Client: A methionine near the start of my target sits beside a hydrophobic patch on a helix, and an antibody Fv is modelled against both. The target is a bacterial DUF1905 domain-containing protein.

Target sequence: MKNEGMKFEFSAKPYHYSATEGMVGWVFVSLPKEISIDIRNIFKCLEEGWGRLKVTAIIGNTQWQTAIWFDTKQDTYLLPLKAAVRKKECIELNKPLQVIVCV

Starting antibody: VH: EVQLVQSGAEVKKPGESLKISCKGSGYSFTSYIIGWVRQMPGKGLEWMGIIIPRHSIARYSPSFQGQVTISADKSISTAYLQWSSLKASDTAMYYCARAPTRTYTLLSFAYWGQGTLVTVSS VL: QSVLTQPPSVSGAPGQRVTISCTGSSSNGIRFLGFHWYQQLPGTAPKLLIYGNDKRPSGVPDRFSGSKSGTSASLAITGLQSEDEADYYCQSREVNEPILVFGGGTKLTVL

Consultant: That is the target's Met6, and the patch includes its Ile42, Phe43 and Leu46. Antibody numbering here runs sequentially along each chain. All structures and binding outcomes are computed, and none has been checked by experiment.

Client: How does heavy-chain Ser31→Tyr + Arg102→Leu compare with the start?

Consultant: It is predicted to bind worse. Heavy-chain Ser31 only grazes the target, while Arg102 hydrogen-bonds to target Asn3 and Lys7. Leucine cannot make side-chain hydrogen bonds, which may matter, but the candidate has no reliable modelled placement and either change could be responsible.

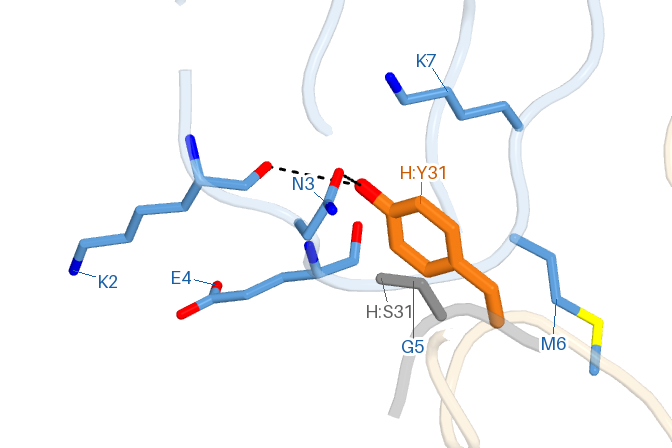
Heavy-chain Ser31→Tyr near target Asn3 to Met6, with the old side chain gray, the new one orange and target residues blue. The close-ups each come from a single predicted structure, whose polar contacts are dashed; some don't hold up in repeat predictions, and the text doesn't count them.

Client: What about heavy-chain Arg54→His + Thr103→Gln?

Consultant: Predicted binding is essentially unchanged. Histidine still rests against target Glu4 and Gly5, though without arginine's salt bridge to Glu4. Glutamine, like threonine, only skims the surface. The bridge seems dispensable in this pairing, and the start remains the running best.

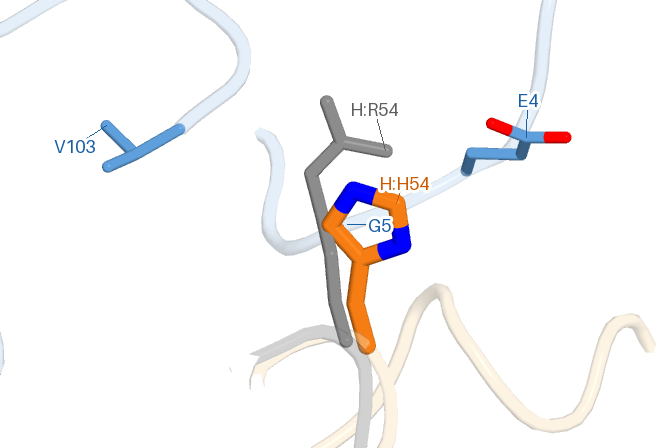
Heavy-chain Arg54→His with target Glu4, Gly5 and Val103.

Client: And heavy-chain Ile52→Val + light-chain Glu97→Lys?

Consultant: That is a predicted gain, and both changes enter the running best. The smaller valine keeps target Met6 and Phe43 but lets go of Ile42. Light-chain position 97 hardly reaches target Asn41 either way, and light-chain Asn96 loses its backbone hydrogen bond to that residue. These contacts do not explain the gain or show which change supplies it.

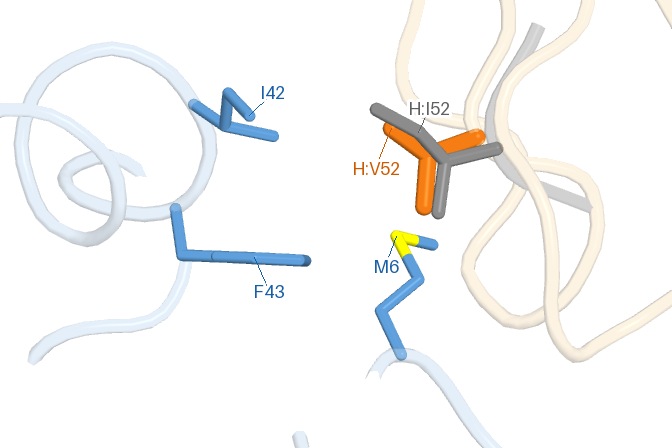
Heavy-chain Ile52→Val among target Met6, Ile42 and Phe43.

Client: From there, what does heavy-chain Val52→Ile + Tyr104→Arg do?

Consultant: It is expected to hurt. Tyrosine lies against target Met6 and Phe8, whereas arginine finds no lasting partner. Isoleucine trades target Met6 for Ile42, and light-chain Pro98 leaves target Asn41. A charge may suit that hydrophobic surface poorly, though the two changes are not separated.

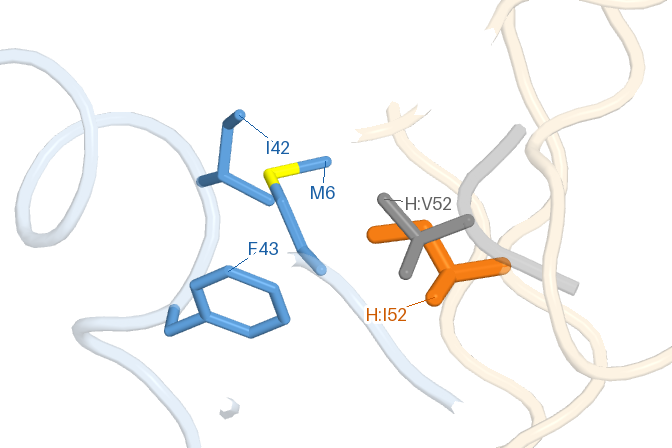
Heavy-chain Val52→Ile beside target Met6, Ile42 and Phe43.

Client: How does heavy-chain Arg102→Tyr + light-chain Lys97→Arg fare?

Consultant: It is predicted to bind about as well as the running best. Tyrosine leans on target Lys7 but gives up arginine's hydrogen bonds, and light-chain position 97 stays peripheral. Target Asn41 gains a hydrogen bond from the light-chain Val95 backbone and loses one from heavy-chain Arg59, so the differences may cancel. Neither change is kept.

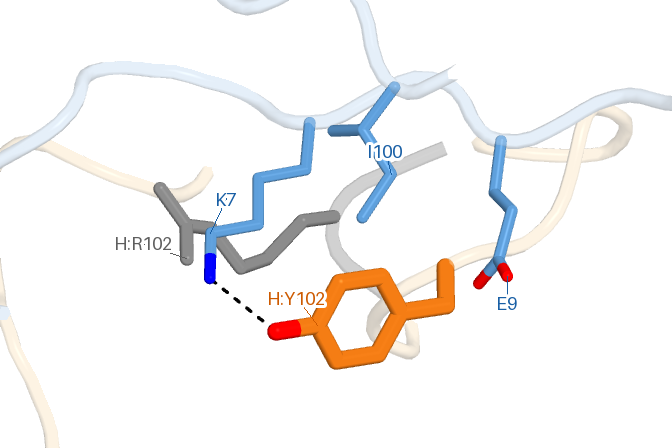
Heavy-chain Arg102→Tyr near target Lys7 and Glu9, with the old binder overlaid on the new pose.

Client: What happens with light-chain Arg93→Ser alone?

Consultant: Predicted binding is reduced. Arginine forms a salt bridge with Asp38 on the target helix, and the short, neutral serine makes no stable contact. Light-chain Pro98 also slips off target Asn41. As this is a single change, it gives good reason to think the charge pair matters.

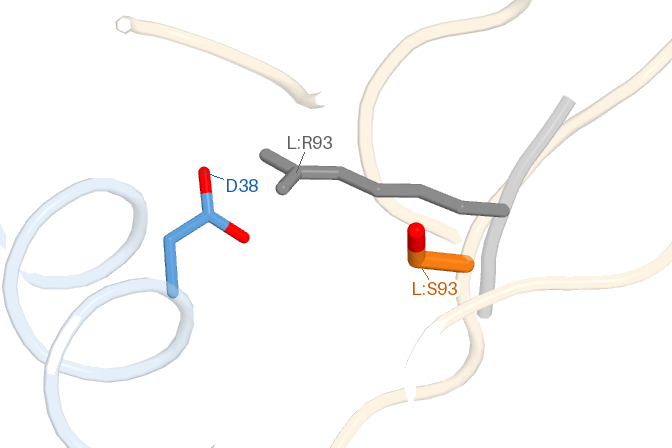
Light-chain Arg93→Ser opposite target Asp38.

Client: And nearby, light-chain Val95→Leu?

Consultant: No real difference is predicted. Valine brushes target Ile37 and Asn41, while leucine settles against Glu34. Light-chain Asn96 regains its hydrogen bond to target Asn41, and heavy-chain Arg102 meets target Glu4. Added contacts need not improve a design, and valine stays.

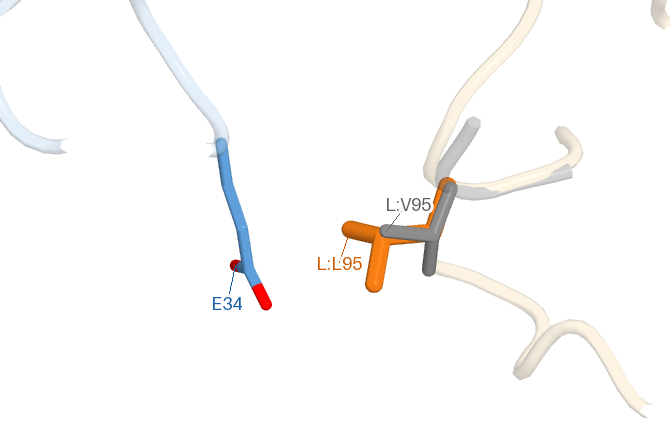
Light-chain Val95→Leu by target Glu34, with the old binder overlaid on the new pose.

Client: What about heavy-chain Tyr104→Pro?

Consultant: Predicted binding stays about level. Proline gives up the ring's contact with target Met6 and Phe8 and scarcely reaches Asp38. Heavy-chain Thr30 and Arg54 gain hydrogen bonds to the target backbone at Glu4 and Val103 respectively, which may compensate. The running best keeps tyrosine.

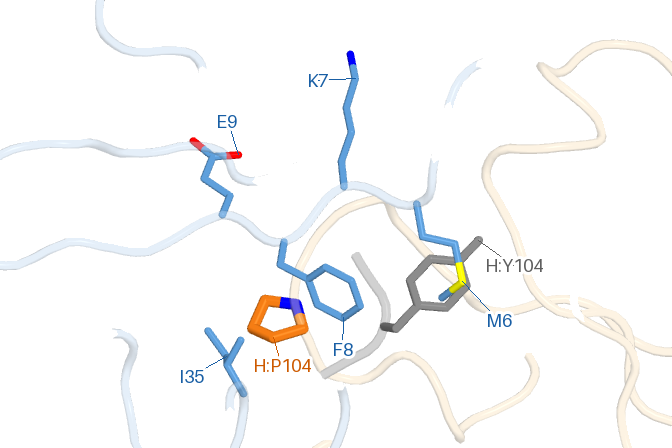
Heavy-chain Tyr104→Pro with target Met6, Phe8 and Ile35.

Client: How about heavy-chain Arg102→Asn + light-chain Arg93→Phe?

Consultant: That brings a large predicted loss, with no trustworthy pose to inspect. Phenylalanine cannot preserve the salt bridge to target Asp38, echoing the serine candidate. Asparagine may also be too short for arginine's bonds to the target backbone at Asn3 and Gly5, but its share is unknown.

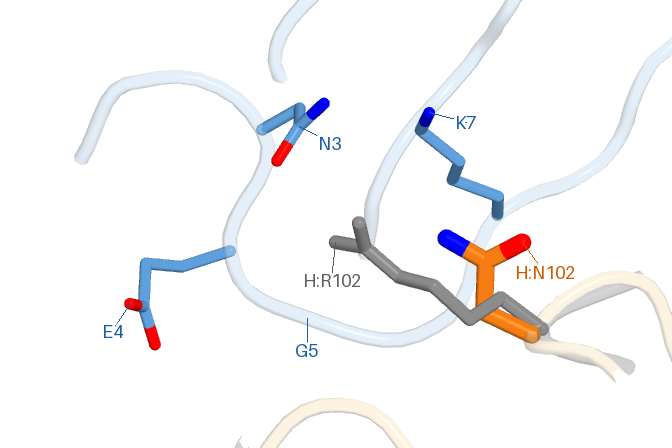
Heavy-chain Arg102→Asn, overlaid on the earlier pose, with target Asn3, Gly5 and Lys7.

Client: And heavy-chain Ile57→Trp + Tyr104→Trp?

Consultant: This candidate is predicted to bind far worse. In the running best, isoleucine fits against target Phe43, Cys45 and Leu46, and tyrosine against Met6 and Phe8. Tryptophan could overcrowd either spot, but the new complex is too uncertain to show that.

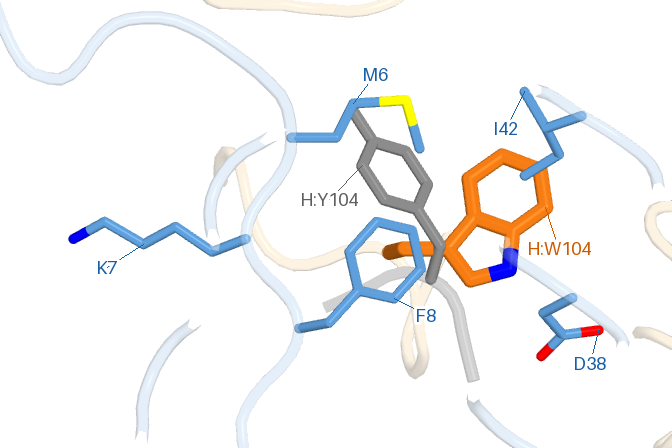
Heavy-chain Tyr104→Trp amid target Met6, Phe8, Asp38 and Ile42.

Client: What comes of heavy-chain His55→Asp + light-chain Leu33→Ile?

Consultant: Predicted binding is sharply reduced, and no dependable arrangement emerges. Histidine covers target Phe43 and Leu46, and leucine contacts target Glu34. Burying a carboxylate against hydrophobic side chains is costly, so aspartate is the likelier cause, although isoleucine's different branching may contribute.

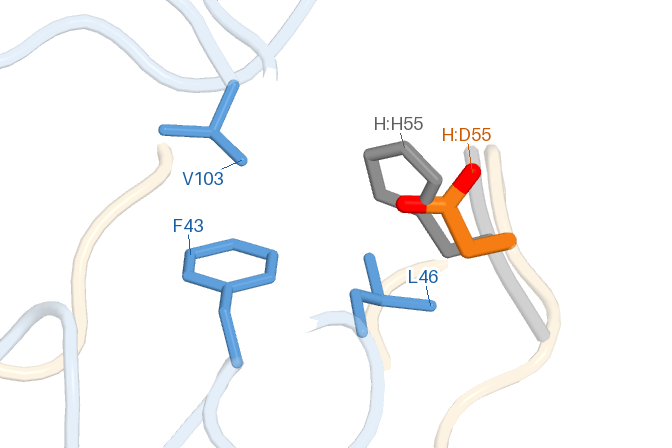
Heavy-chain His55→Asp, overlaid on the earlier pose, with target Phe43, Leu46 and Val103.

Client: What does heavy-chain Tyr104→Leu do?

Consultant: It is expected to help, and it joins the running best. Where tyrosine meets target Met6 and Phe8, leucine spans Met6, Asp38 and Ile42, linking strand to helix. Heavy-chain Arg54 also engages target Val103, hydrogen-bonding to its backbone, and light-chain Asn96 reaches target Ile37. A medium-sized aliphatic side chain seems to fit this space more snugly.

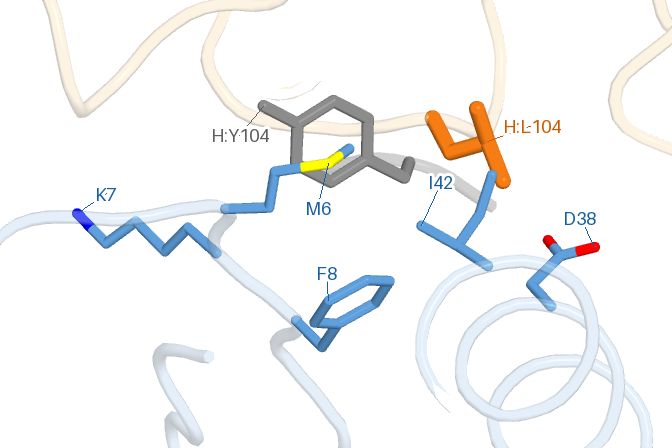
Heavy-chain Tyr104→Leu amid target Met6, Phe8, Asp38 and Ile42.

Client: On that design, how does heavy-chain His55→Tyr + Leu104→Arg compare?

Consultant: It is a predicted loss. Tyrosine retains histidine's contacts with target Phe43, Leu46 and Val103, but arginine abandons leucine's partners for target Ile35. The antibody shifts, and heavy-chain Arg54 loses its hydrogen bonds to the target backbone. Suspicion again falls on arginine at this position, though it has a companion change both times.

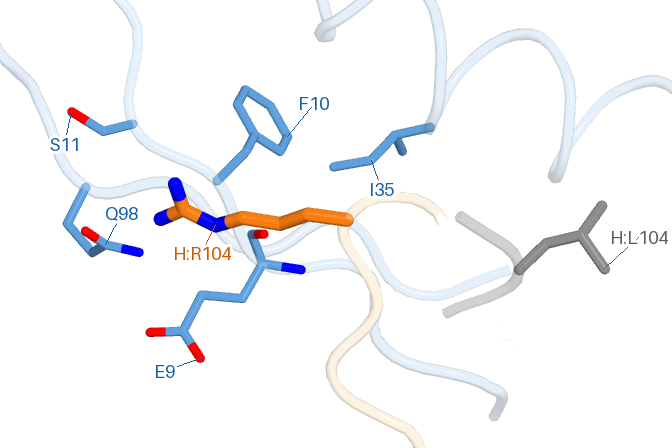
Heavy-chain Leu104→Arg near target Glu9, Phe10 and Ile35, with the old binder overlaid on the new pose.

Client: And heavy-chain Ser28→Trp?

Consultant: It is expected to make little difference. Serine has no regular contact with the target, and even tryptophan only grazes its Lys2. The position seems too remote for bulk to count, so serine stays.

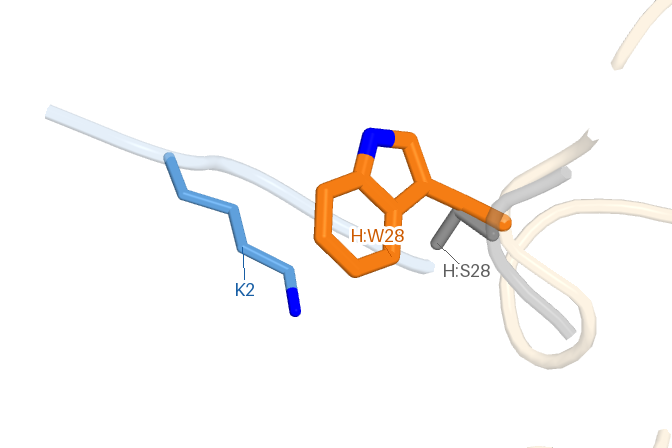
Heavy-chain Ser28→Trp near target Lys2.

Client: What about heavy-chain Pro100→Arg + Thr105→Lys?

Consultant: Predicted binding is improved, and both changes are carried forward. Neither position holds a contact with the target before or after, though heavy-chain Arg102 gains a hydrogen bond to the backbone of target Glu4. Altered loop shape or added positive charge might act indirectly, but the contacts leave the cause open.

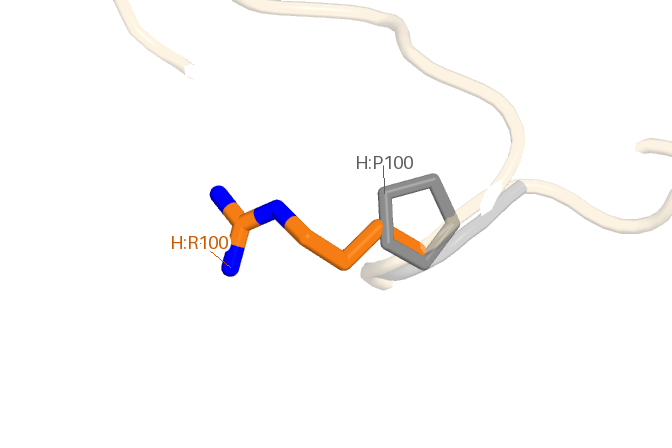
Heavy-chain Pro100→Arg, with no target residue near enough to draw.

Client: How does light-chain Asp54→Asn fare?

Consultant: Predicted binding is much the same, and the change is left out. Neither side chain engages the target, which may be why removing the charge matters little. Elsewhere, light-chain Pro98 picks up target Ile42 while heavy-chain Leu104 loses target Met6.

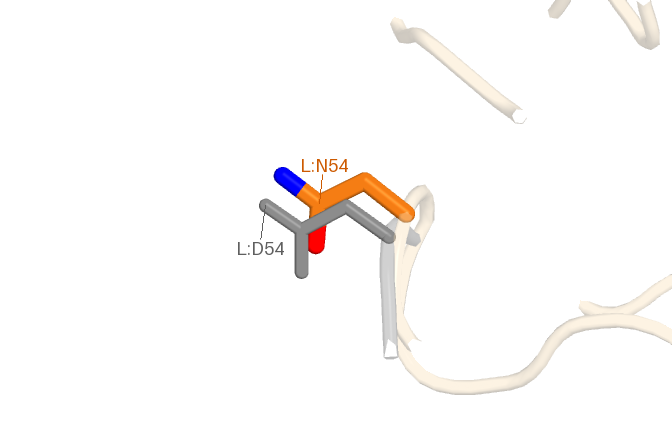
Light-chain Asp54→Asn, with no target residue within drawing range.

Client: And heavy-chain Ile33→Asn + Arg102→Leu?

Consultant: That pair is expected to hurt badly. Isoleucine presses on target Met6, which the polar asparagine hardly touches. Leucine keeps the backbone pairing with target Lys7 but loses arginine's hydrogen bonds to Asn3, Glu4 and Gly5. Heavy-chain Val52 also comes off Met6, and heavy-chain Thr30 and Arg54 lose hydrogen bonds. Both hydrophobic and polar contacts suffer, so neither change can take the blame alone.

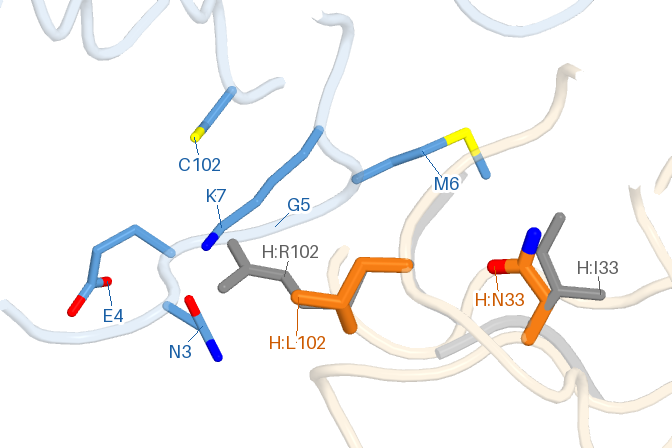
Heavy-chain Ile33→Asn + Arg102→Leu with target Asn3 to Lys7.

Client: Which design ranks highest overall?

Consultant: The one carrying heavy-chain Ile52→Val + Pro100→Arg + Tyr104→Leu + Thr105→Lys and light-chain Glu97→Lys. It is predicted to bind far better than the start, and its interface is modelled with confidence.

Its sequence: VH: EVQLVQSGAEVKKPGESLKISCKGSGYSFTSYIIGWVRQMPGKGLEWMGIIVPRHSIARYSPSFQGQVTISADKSISTAYLQWSSLKASDTAMYYCARARTRTLKLLSFAYWGQGTLVTVSS VL: QSVLTQPPSVSGAPGQRVTISCTGSSSNGIRFLGFHWYQQLPGTAPKLLIYGNDKRPSGVPDRFSGSKSGTSASLAITGLQSEDEADYYCQSREVNKPILVFGGGTKLTVL

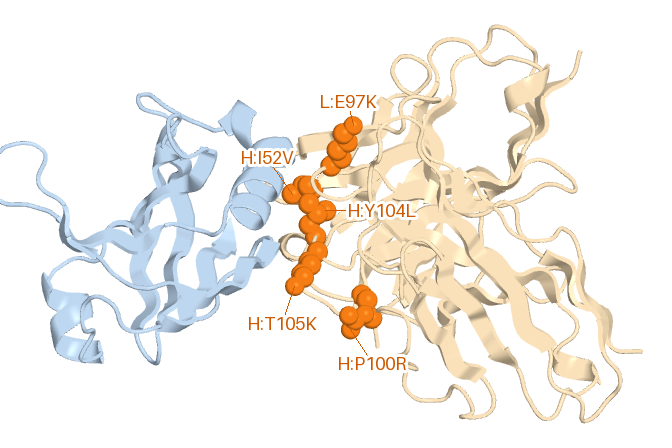
The whole complex, with the target pale blue, the binder pale orange and side chains that differ from the start as orange spheres.

Client: So what does this target want from a binder?

Consultant: The predictions favor moderately sized hydrophobic side chains at the center. Heavy-chain Ile33, Val52 and Leu104 surround target Met6, and the leucine is the only predicted gain traced to a single change. Heavy-chain His55 and Ile57 cover target Phe43 and Leu46 with a ring and a branched side chain.

Around that center they favor polar partners, most clearly light-chain Arg93 opposite target Asp38. Heavy-chain Arg59 and light-chain Asn96 hydrogen-bond to target Asn41, while heavy-chain Arg54 and Arg102 hold the target loop around Glu4, although histidine and tyrosine respectively are tolerated in paired changes. Basic residues at heavy-chain 100 and 105 and light-chain 97 accompany predicted gains, for reasons that remain unclear.

The predictions argue against giving up the salt bridge to target Asp38. More tentatively, since the evidence comes from pairs, they disfavor several heavy-chain choices: polar or charged replacements facing the hydrophobic surface, such as Asn33, Asp55 and Arg104, leucine or asparagine at 102, and tryptophans at 57 and 104 together.